Client: How does a binder grip helices where leucines lie between acidic and basic side chains? The target is the flagellar secretion chaperone FliS from Cellvibrionales, and the binder is a nanobody.

Target: MKRRGAAGAYKKISEESLVETADSHELVSLLFRELFNSLSTAEDNFKTGDLVSMRNRITKASRILTGLQGGLDFEHGGEIAGNLAELYGYCIRRLLDSNSKGNVDGVIETKRLMLPIAEAWNTIKK

Starting nanobody: QVQLVESGGGLVQAGDSLRLSCAASGLPVSLYVMGWFRQAPGREREFVASINLSGTATYGTDSVKGRFAISRDNAKNTMYLQMNSLKPEDTAVYYCAADVLPETDEDYDYWGQGTQVTVSS

Folding the sequences together gives this model.
């Protein structure tokens, strides 16, 4: 996936917030940060046998991915927005599978797939 | 490191007003959904109000609607709860909370330590 193209796939997520000082890049960066925190915590919970907390963090990660998917600009993001939407949907389904089965497989896969996207986003600083 | 610190609580008479403040550090209040919750002794924690990124407020039960107003000041990184026409049943510890995408009370990840509000009859 092209890193510069990924940045063009996102629309302004909140027009009513601090538009001139808190742009879409900052909000998406924060969502990526919260996503990886939730995924990493889910892995830790699995390692300690705390499946209740693991499932809570998986649910949080799924909500964040849904929010990222909802922020995509299909009109101006083109094929890249579509590809990201499919990836986010796949990750959400993998997280659901892990939640249902009580394992961490979907969490690990989601972290691996999302890492290059988050890295590309952070490289595109404004 | 995220910190939320409530202030402005105290002892007041029924009919009085109070304004609670929630000062945030480590997160920008403009990019999180900010909320107020309260817990009276022996009761479950209750949703009071929230304000989303667009500034739209949501209020809990009819008991607070029309009397309480949530707001924020992004320049001061602070959220407020204006409480008017206070009643003894408003007596509780009030907590501020924050989350990126909360759907229920259990979704808020960041919490303050709370401030006591006591309304005497």
């Amino acid at each position: 996936m092209k890193r510069r193209g990924a940045a063009g796939a996102y629309k302004k997520i909140s027009e009513e917030s601090l538009v001139e000082t808190a742009d879409s890049h900052e909000l998406v960066s924060l969502l990526f940060r919260e996503l990886f925190n939730s995924l990493s915590t889910a892995e830790d919970n699995f390692k300690t046998g705390d499946l209740v907390s693991m499932r809570n963090r998986i649910t949080k990660a799924s909500r964040i991915l849904t929010g990222l998917q909802g922020g995509l600009d299909f009109e101006h993001g083109g094929e890249i927005a579509g590809n990201l939407a499919e990836l986010y949907g796949y990750c959400i389904r993998r997280l659901l599978d892990s939640n249902s089965k009580g394992n961490v497989d979907g969490v690990i896969e989601t972290k691996r797939l999302m890492l290059p996207i988050a890295e590309a986003w952070n490289t595109i600083k404004k | 490191q995220v910190q939320l610190v409530e202030s402005g609580g105290g002892l007041v008479q029924a009919g009085d007003s109070l304004r609670l403040s929630c000062a945030a550090s480590g997160l920008p209040v403009s990019l999180y959904v900010m909320g107020w919750f309260r817990q009276a002794p022996g009761r479950e924690r209750e949703f009071v109000a929230s304000i989303n990124l667009s500034g739209t407020a949501t209020y809990g039960t009819d008991s607070v609607k029309g009397r309480f107003a949530i707001s924020r000041d992004n320049a001061k990184n602070t959220m407020y709860l204006q409480m008017n026409s206070l009643k003894p049943e408003d007596t509780a510890v009030y907590y501020c909370a924050a989350d990126v995408l909360p759907e229920t009370d259990e979704d808020y990840d960041y919490w303050g330590q709370g401030t006591q509000v006591t309304v005497s009859s």

Consultant: It has to cover the greasy patch while accommodating the charges around it. The target's Leu27, Leu30 and Leu31 lie between acidic Glu26 and Glu34, with basic Arg57, Lys60 and Arg63 nearby. Numbering is sequential along each chain, not an antibody scheme. All structures and binding effects here are predictions from computer models, not measurements.

Client: The starting nanobody is the template. What does Val33Tyr in CDR1 do?

Consultant: Predicted affinity holds about level, and the template stays. Neither side chain keeps in contact with the target. The pose shifts, and binder Asp107 loses its salt bridge to target Arg63.

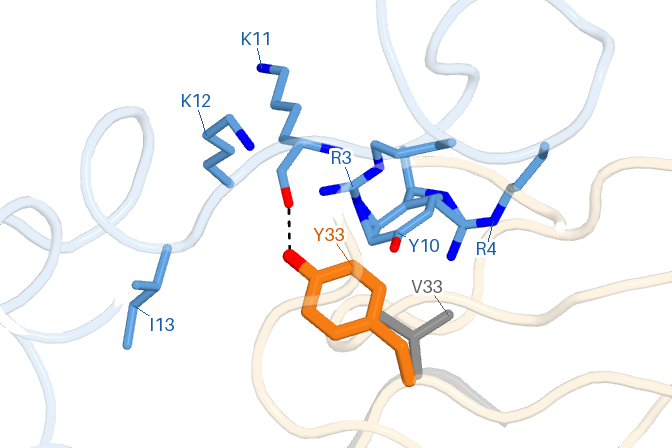
Val33Tyr near target Tyr10, Lys11 and Lys12, with the old binder overlaid on the new pose, the old side chain gray, the new orange and target residues blue. The close-ups each come from a single predicted structure, whose polar contacts are dashed; the text goes by what most predictions agree on, which may be fewer bonds.

Client: And Glu103Lys + Asp109Ser in CDR3?

Consultant: This is a far poorer predicted binder, with no reliable placement. In the template, Glu103 rests against target Arg63, and Asp109 pairs with target Arg57 and Lys60. Losing two acids beside a basic patch is the likely trouble, though their shares cannot be separated.

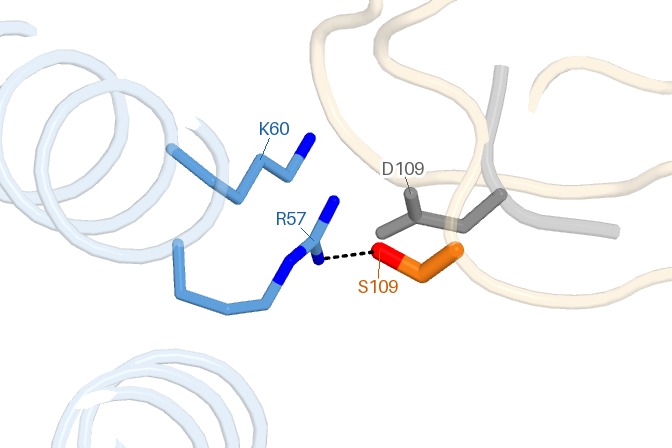
Asp109Ser with target Arg57 and Lys60.

Client: What about Ser30Arg in CDR1 + Asp105Glu in CDR3?

Consultant: Predicted affinity rises, and both enter the template. Ser30 had no lasting contact, whereas Arg30 forms a salt bridge with target Glu26. Position 105 has no stable partner either way. The bridge is a plausible cause, but is not isolated; the pose also moves, bringing binder Leu53 against target Ser17.

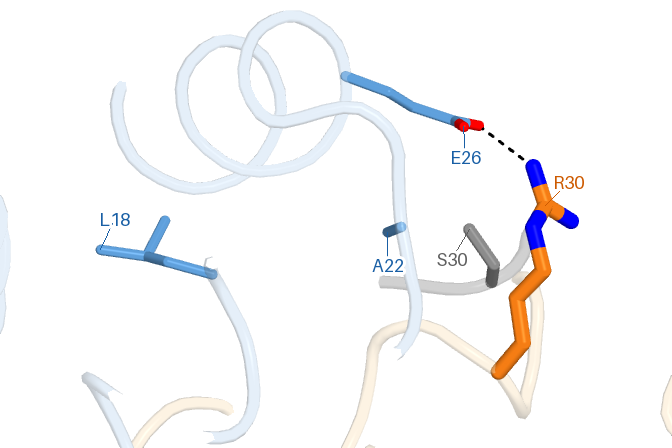
Ser30Arg with target Leu18, Ala22 and Glu26.

Client: How does Asp99Ser in CDR3 fare?

Consultant: It is predicted to be damaging. Salt bridges to target Lys60 and Arg63 give way to a hydrogen bond with Lys60, suggesting that the charge matters. The binder also shifts, gaining contacts elsewhere but losing those its Leu53 made.

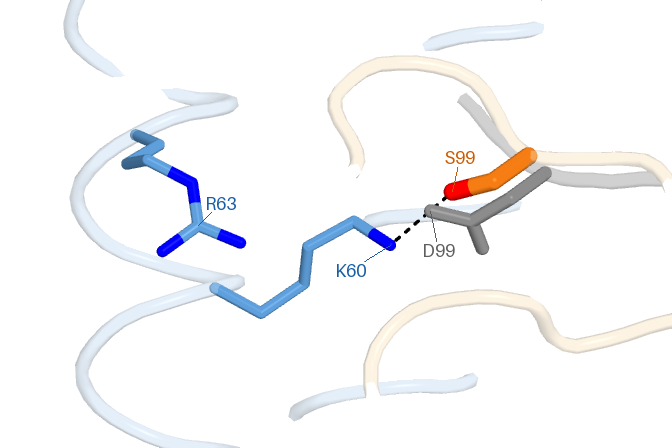
Asp99Ser with target Lys60 and Arg63.

Client: And its neighbor, with Val100Trp?

Consultant: Predicted affinity falls steeply, and the model cannot settle on a pose. Valine nestles among target Leu30, Leu31, Glu34 and Ile64, a space probably too tight for an indole ring.

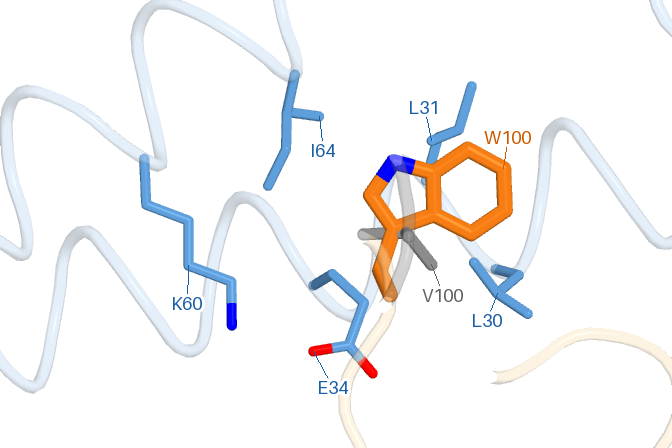
Val100Trp with target Leu30, Leu31, Glu34, Lys60 and Ile64.

Client: What happens with Leu53Arg in CDR2?

Consultant: It gives a better predicted binder, which becomes the template. Leucine touched target Ser17 and Leu27; arginine, in a shifted pose, keeps only Leu27. Its long side chain can lie against a leucine with the charged tip in water, but the contacts do not explain the gain.

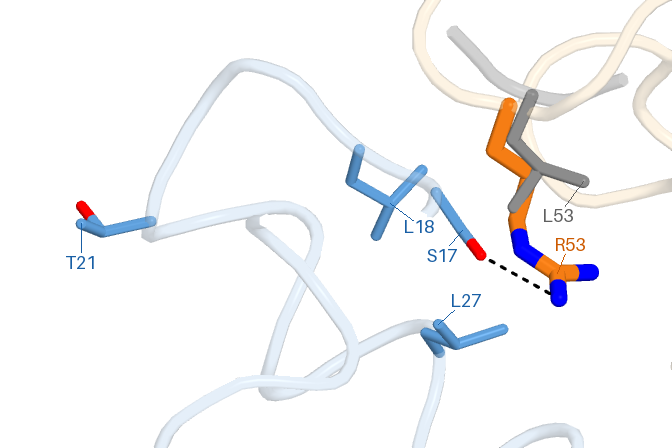
Leu53Arg with target Ser17, Leu18, Thr21 and Leu27.

Client: What does a round with Glu103Thr + Asp107Asn in CDR3 show?

Consultant: The pair is predicted to be severely damaging. Both acids form salt bridges with target Arg63 in this template. After a change of pose, threonine still touches that arginine, while asparagine has no regular partner. Removing both countercharges probably accounts for the loss.

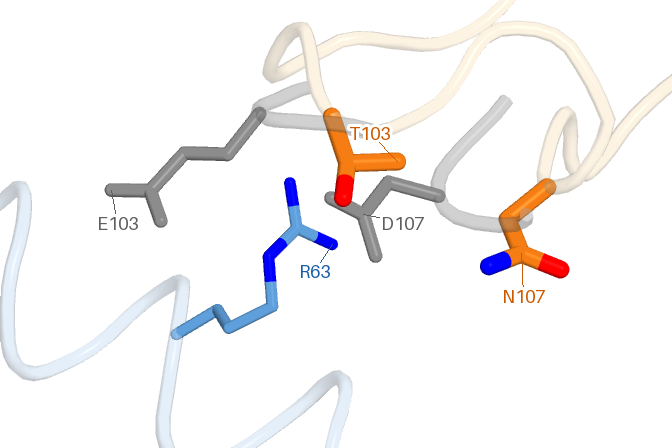
Glu103Thr + Asp107Asn with target Arg63.

Client: And Arg30Lys in CDR1 + Tyr110Glu in CDR3?

Consultant: Predicted affinity falls. Lysine preserves the bridge to target Glu26, but target Glu34 loses its hydrogen bonds from binder Tyr110 and Tyr32. That casts suspicion on replacing a hydrogen-bond donor with an acid near another acid, without clearing the lysine.

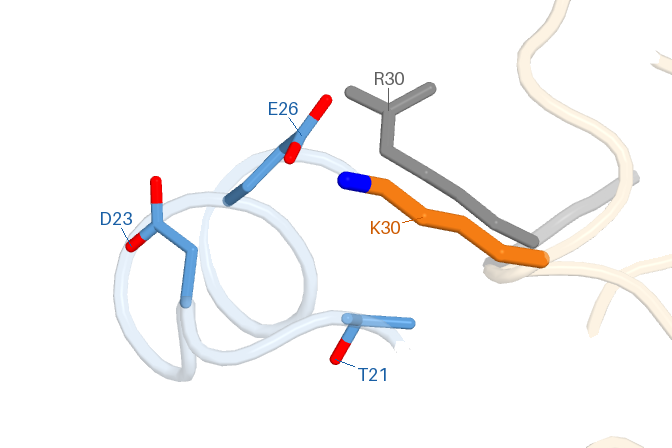
Arg30Lys with target Thr21, Asp23 and Glu26.

Client: How about Leu101Tyr in CDR3?

Consultant: The result is a poorer predicted binder. Tyrosine keeps leucine's contacts with target Leu31 and Ile64 and adds Arg63 and Gly67. The wider contact does not explain a loss; perhaps the rigid, polar-tipped ring fits less comfortably.

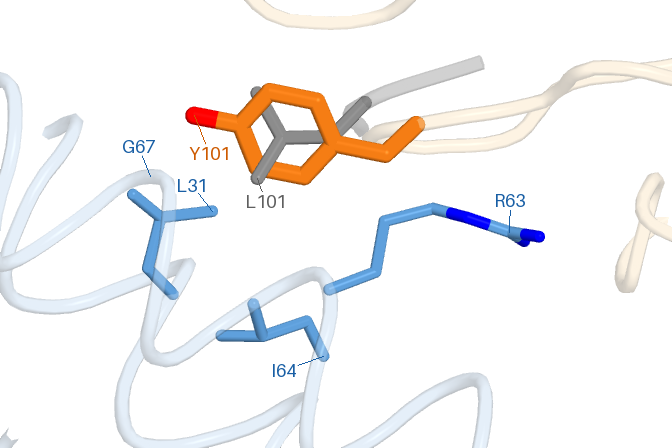
Leu101Tyr with target Leu31, Arg63, Ile64 and Gly67.

Client: What comes of Arg53His + Glu103Ser?

Consultant: Predicted affinity drops sharply. Histidine only grazes target Leu27, where arginine lay against it. Serine touches and hydrogen-bonds to target Arg63 but cannot form a salt bridge. Either change could contribute.

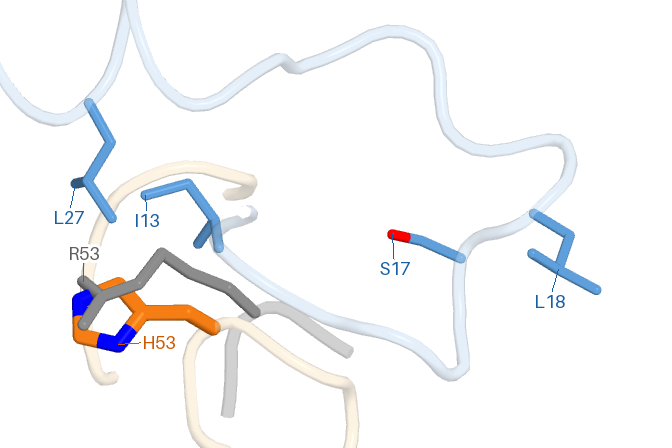
Arg53His with target Ile13, Ser17, Leu18 and Leu27.

Client: And Glu103Phe alone?

Consultant: That is predicted to be damaging. The pose changes, and a salt bridge with target Arg63 dwindles to a glancing touch. Aromatic rings can stack with arginine, but this one hardly engages it.

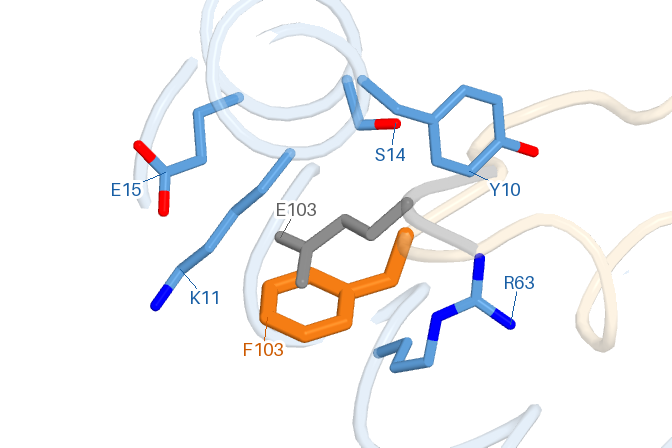
Glu103Phe with target Tyr10, Lys11, Ser14, Glu15 and Arg63, the old binder overlaid on the new pose.

Client: What does Arg53Thr do?

Consultant: It makes a much poorer predicted binder. Contact with target Leu27 disappears. Leucine and arginine both reached that residue, so threonine may simply be too short.

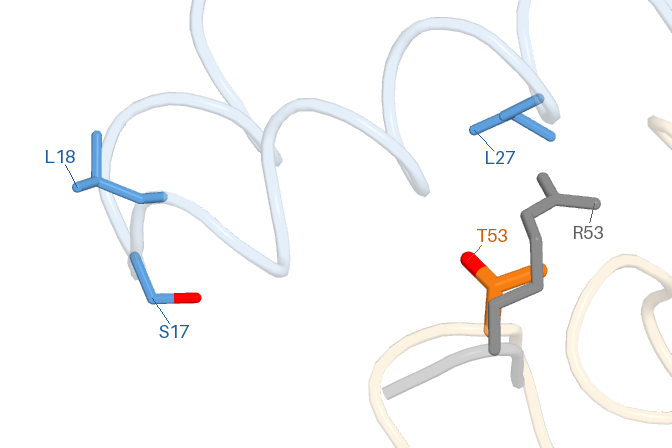
Arg53Thr with target Ser17, Leu18 and Leu27.

Client: And Asp107Arg?

Consultant: Predicted affinity goes down. The bridge to target Arg63 is lost, and in the altered pose the new arginine just brushes target Asn56. Since losing that bridge was tolerated with Val33Tyr, repulsion from the basic patch may be part of the cost.

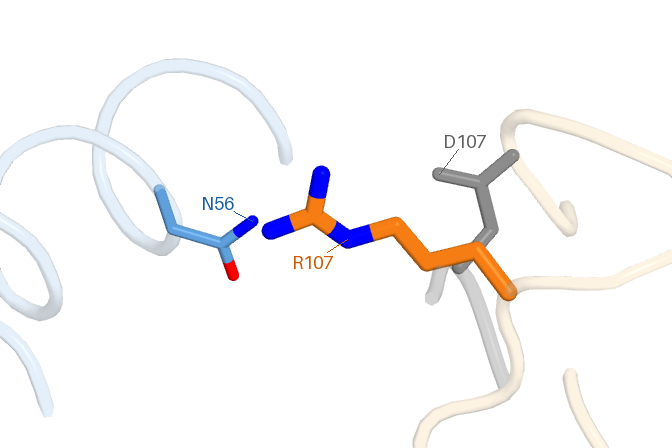
Asp107Arg with target Asn56, the old binder overlaid on the new pose.

Client: How does Glu103Trp compare with the template?

Consultant: It is a poorer predicted binder. Tryptophan lies against target Arg63 and Thr66 but gives up glutamate's salt bridge. Although binder Asp99 now pairs with Arg63, that and the added surface apparently cannot replace an acid at 103.

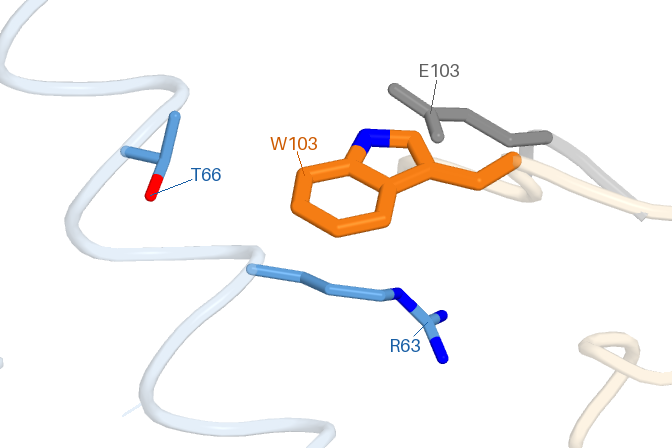
Glu103Trp with target Arg63 and Thr66.

Client: What about Arg53Lys + Ser54Asp in CDR2?

Consultant: Together they are predicted to be very damaging. Lysine loses arginine's contact with target Leu27, and aspartate loses serine's faint contacts with target Glu16 and Val19. Lysine may be an inadequate stand-in, or Glu16 may repel the new acid; this round cannot distinguish them.

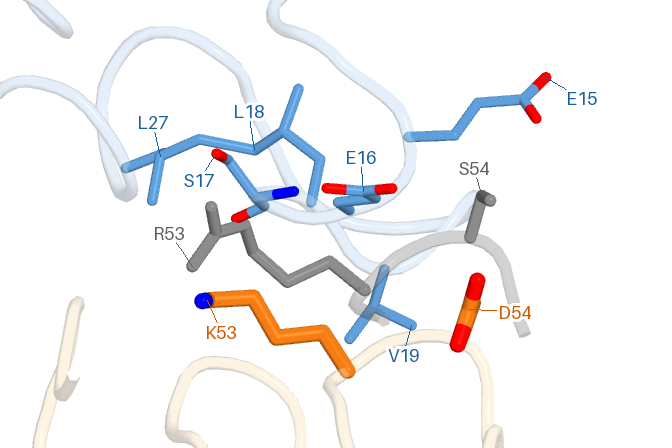
Arg53Lys + Ser54Asp with target Glu15, Glu16, Ser17, Leu18, Val19 and Leu27.

Client: And Leu31Ser in CDR1?

Consultant: It is predicted to be tolerated, without displacing the template. Leucine's packing against target Glu26 and Leu30 becomes a hydrogen bond to Glu26. Binder Pro28 now meets both residues, which may compensate.

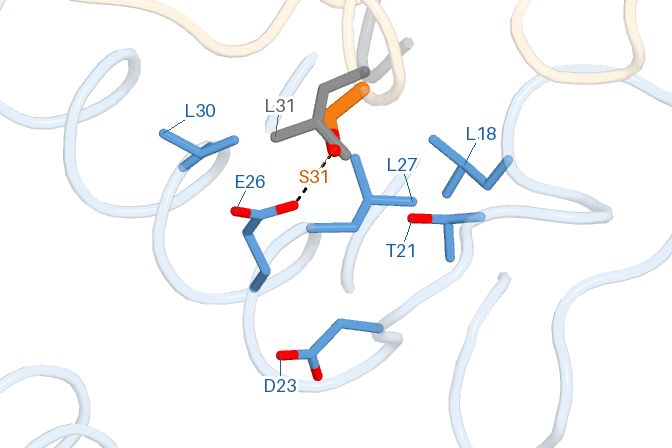
Leu31Ser with target Leu18, Thr21, Asp23, Glu26, Leu27 and Leu30.

Client: What does Val100Ile do?

Consultant: The substitution is predicted to be advantageous and is kept. Isoleucine retains valine's contacts with target Leu31 and Glu34, while target Leu30 passes to binder Pro28. Binder Tyr32 and the backbone of binder Gly26 gain hydrogen bonds to target Arg33. One extra carbon may improve the seating where tryptophan's bulk could not.

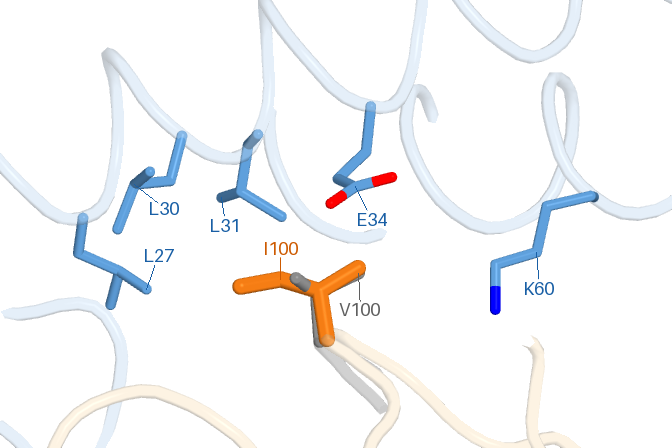
Val100Ile with target Leu27, Leu30, Leu31, Glu34 and Lys60.

Client: Which design is best overall?

Consultant: The one carrying Ser30Arg + Leu53Arg + Val100Ile + Asp105Glu. Its predicted affinity is far above the starting nanobody's, and its interface is modelled with confidence.

Final nanobody: QVQLVESGGGLVQAGDSLRLSCAASGLPVRLYVMGWFRQAPGREREFVASINRSGTATYGTDSVKGRFAISRDNAKNTMYLQMNSLKPEDTAVYYCAADILPETEEDYDYWGQGTQVTVSS

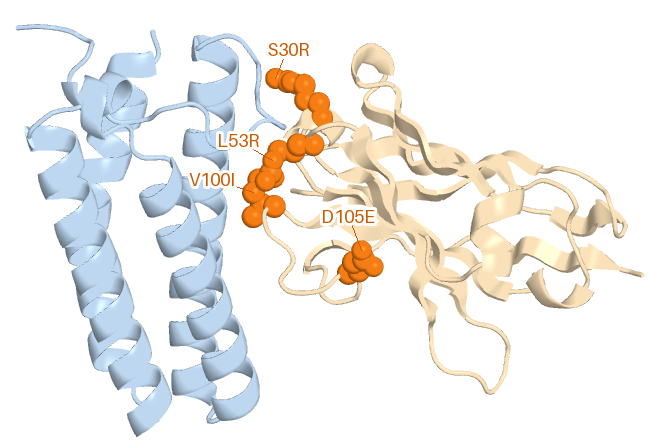
The final complex, with the target pale blue, the binder pale orange and side chains that differ from the start as orange spheres.

Client: So what does this target want from a binder?

Consultant: The predictions favor a moderately sized aliphatic center: binder Ile100 and Leu101 against target Leu31, with Leu101 also reaching Ile64. Binder Arg53 is the preferred partner for target Leu27, while binder position 31 accepts leucine or serine.

On the acidic side, they favor binder Arg30 pairing with target Asp23 and Glu26, and binder Tyr32 and Tyr110 hydrogen-bonding to target Glu34, although these positions are never tested singly.

On the basic side, they favor CDR3 acids: Asp99 facing target Lys60, Asp109 facing Arg57 and Lys60, and Glu103 and Asp107 toward Arg63. The bridges to Arg63 come and go and are absent from the final model, and Asp109 is changed only in a pair.

They argue against neutralizing or reversing those acids, putting a short side chain at 53, or placing bulky aromatics at 100, 101 or 103.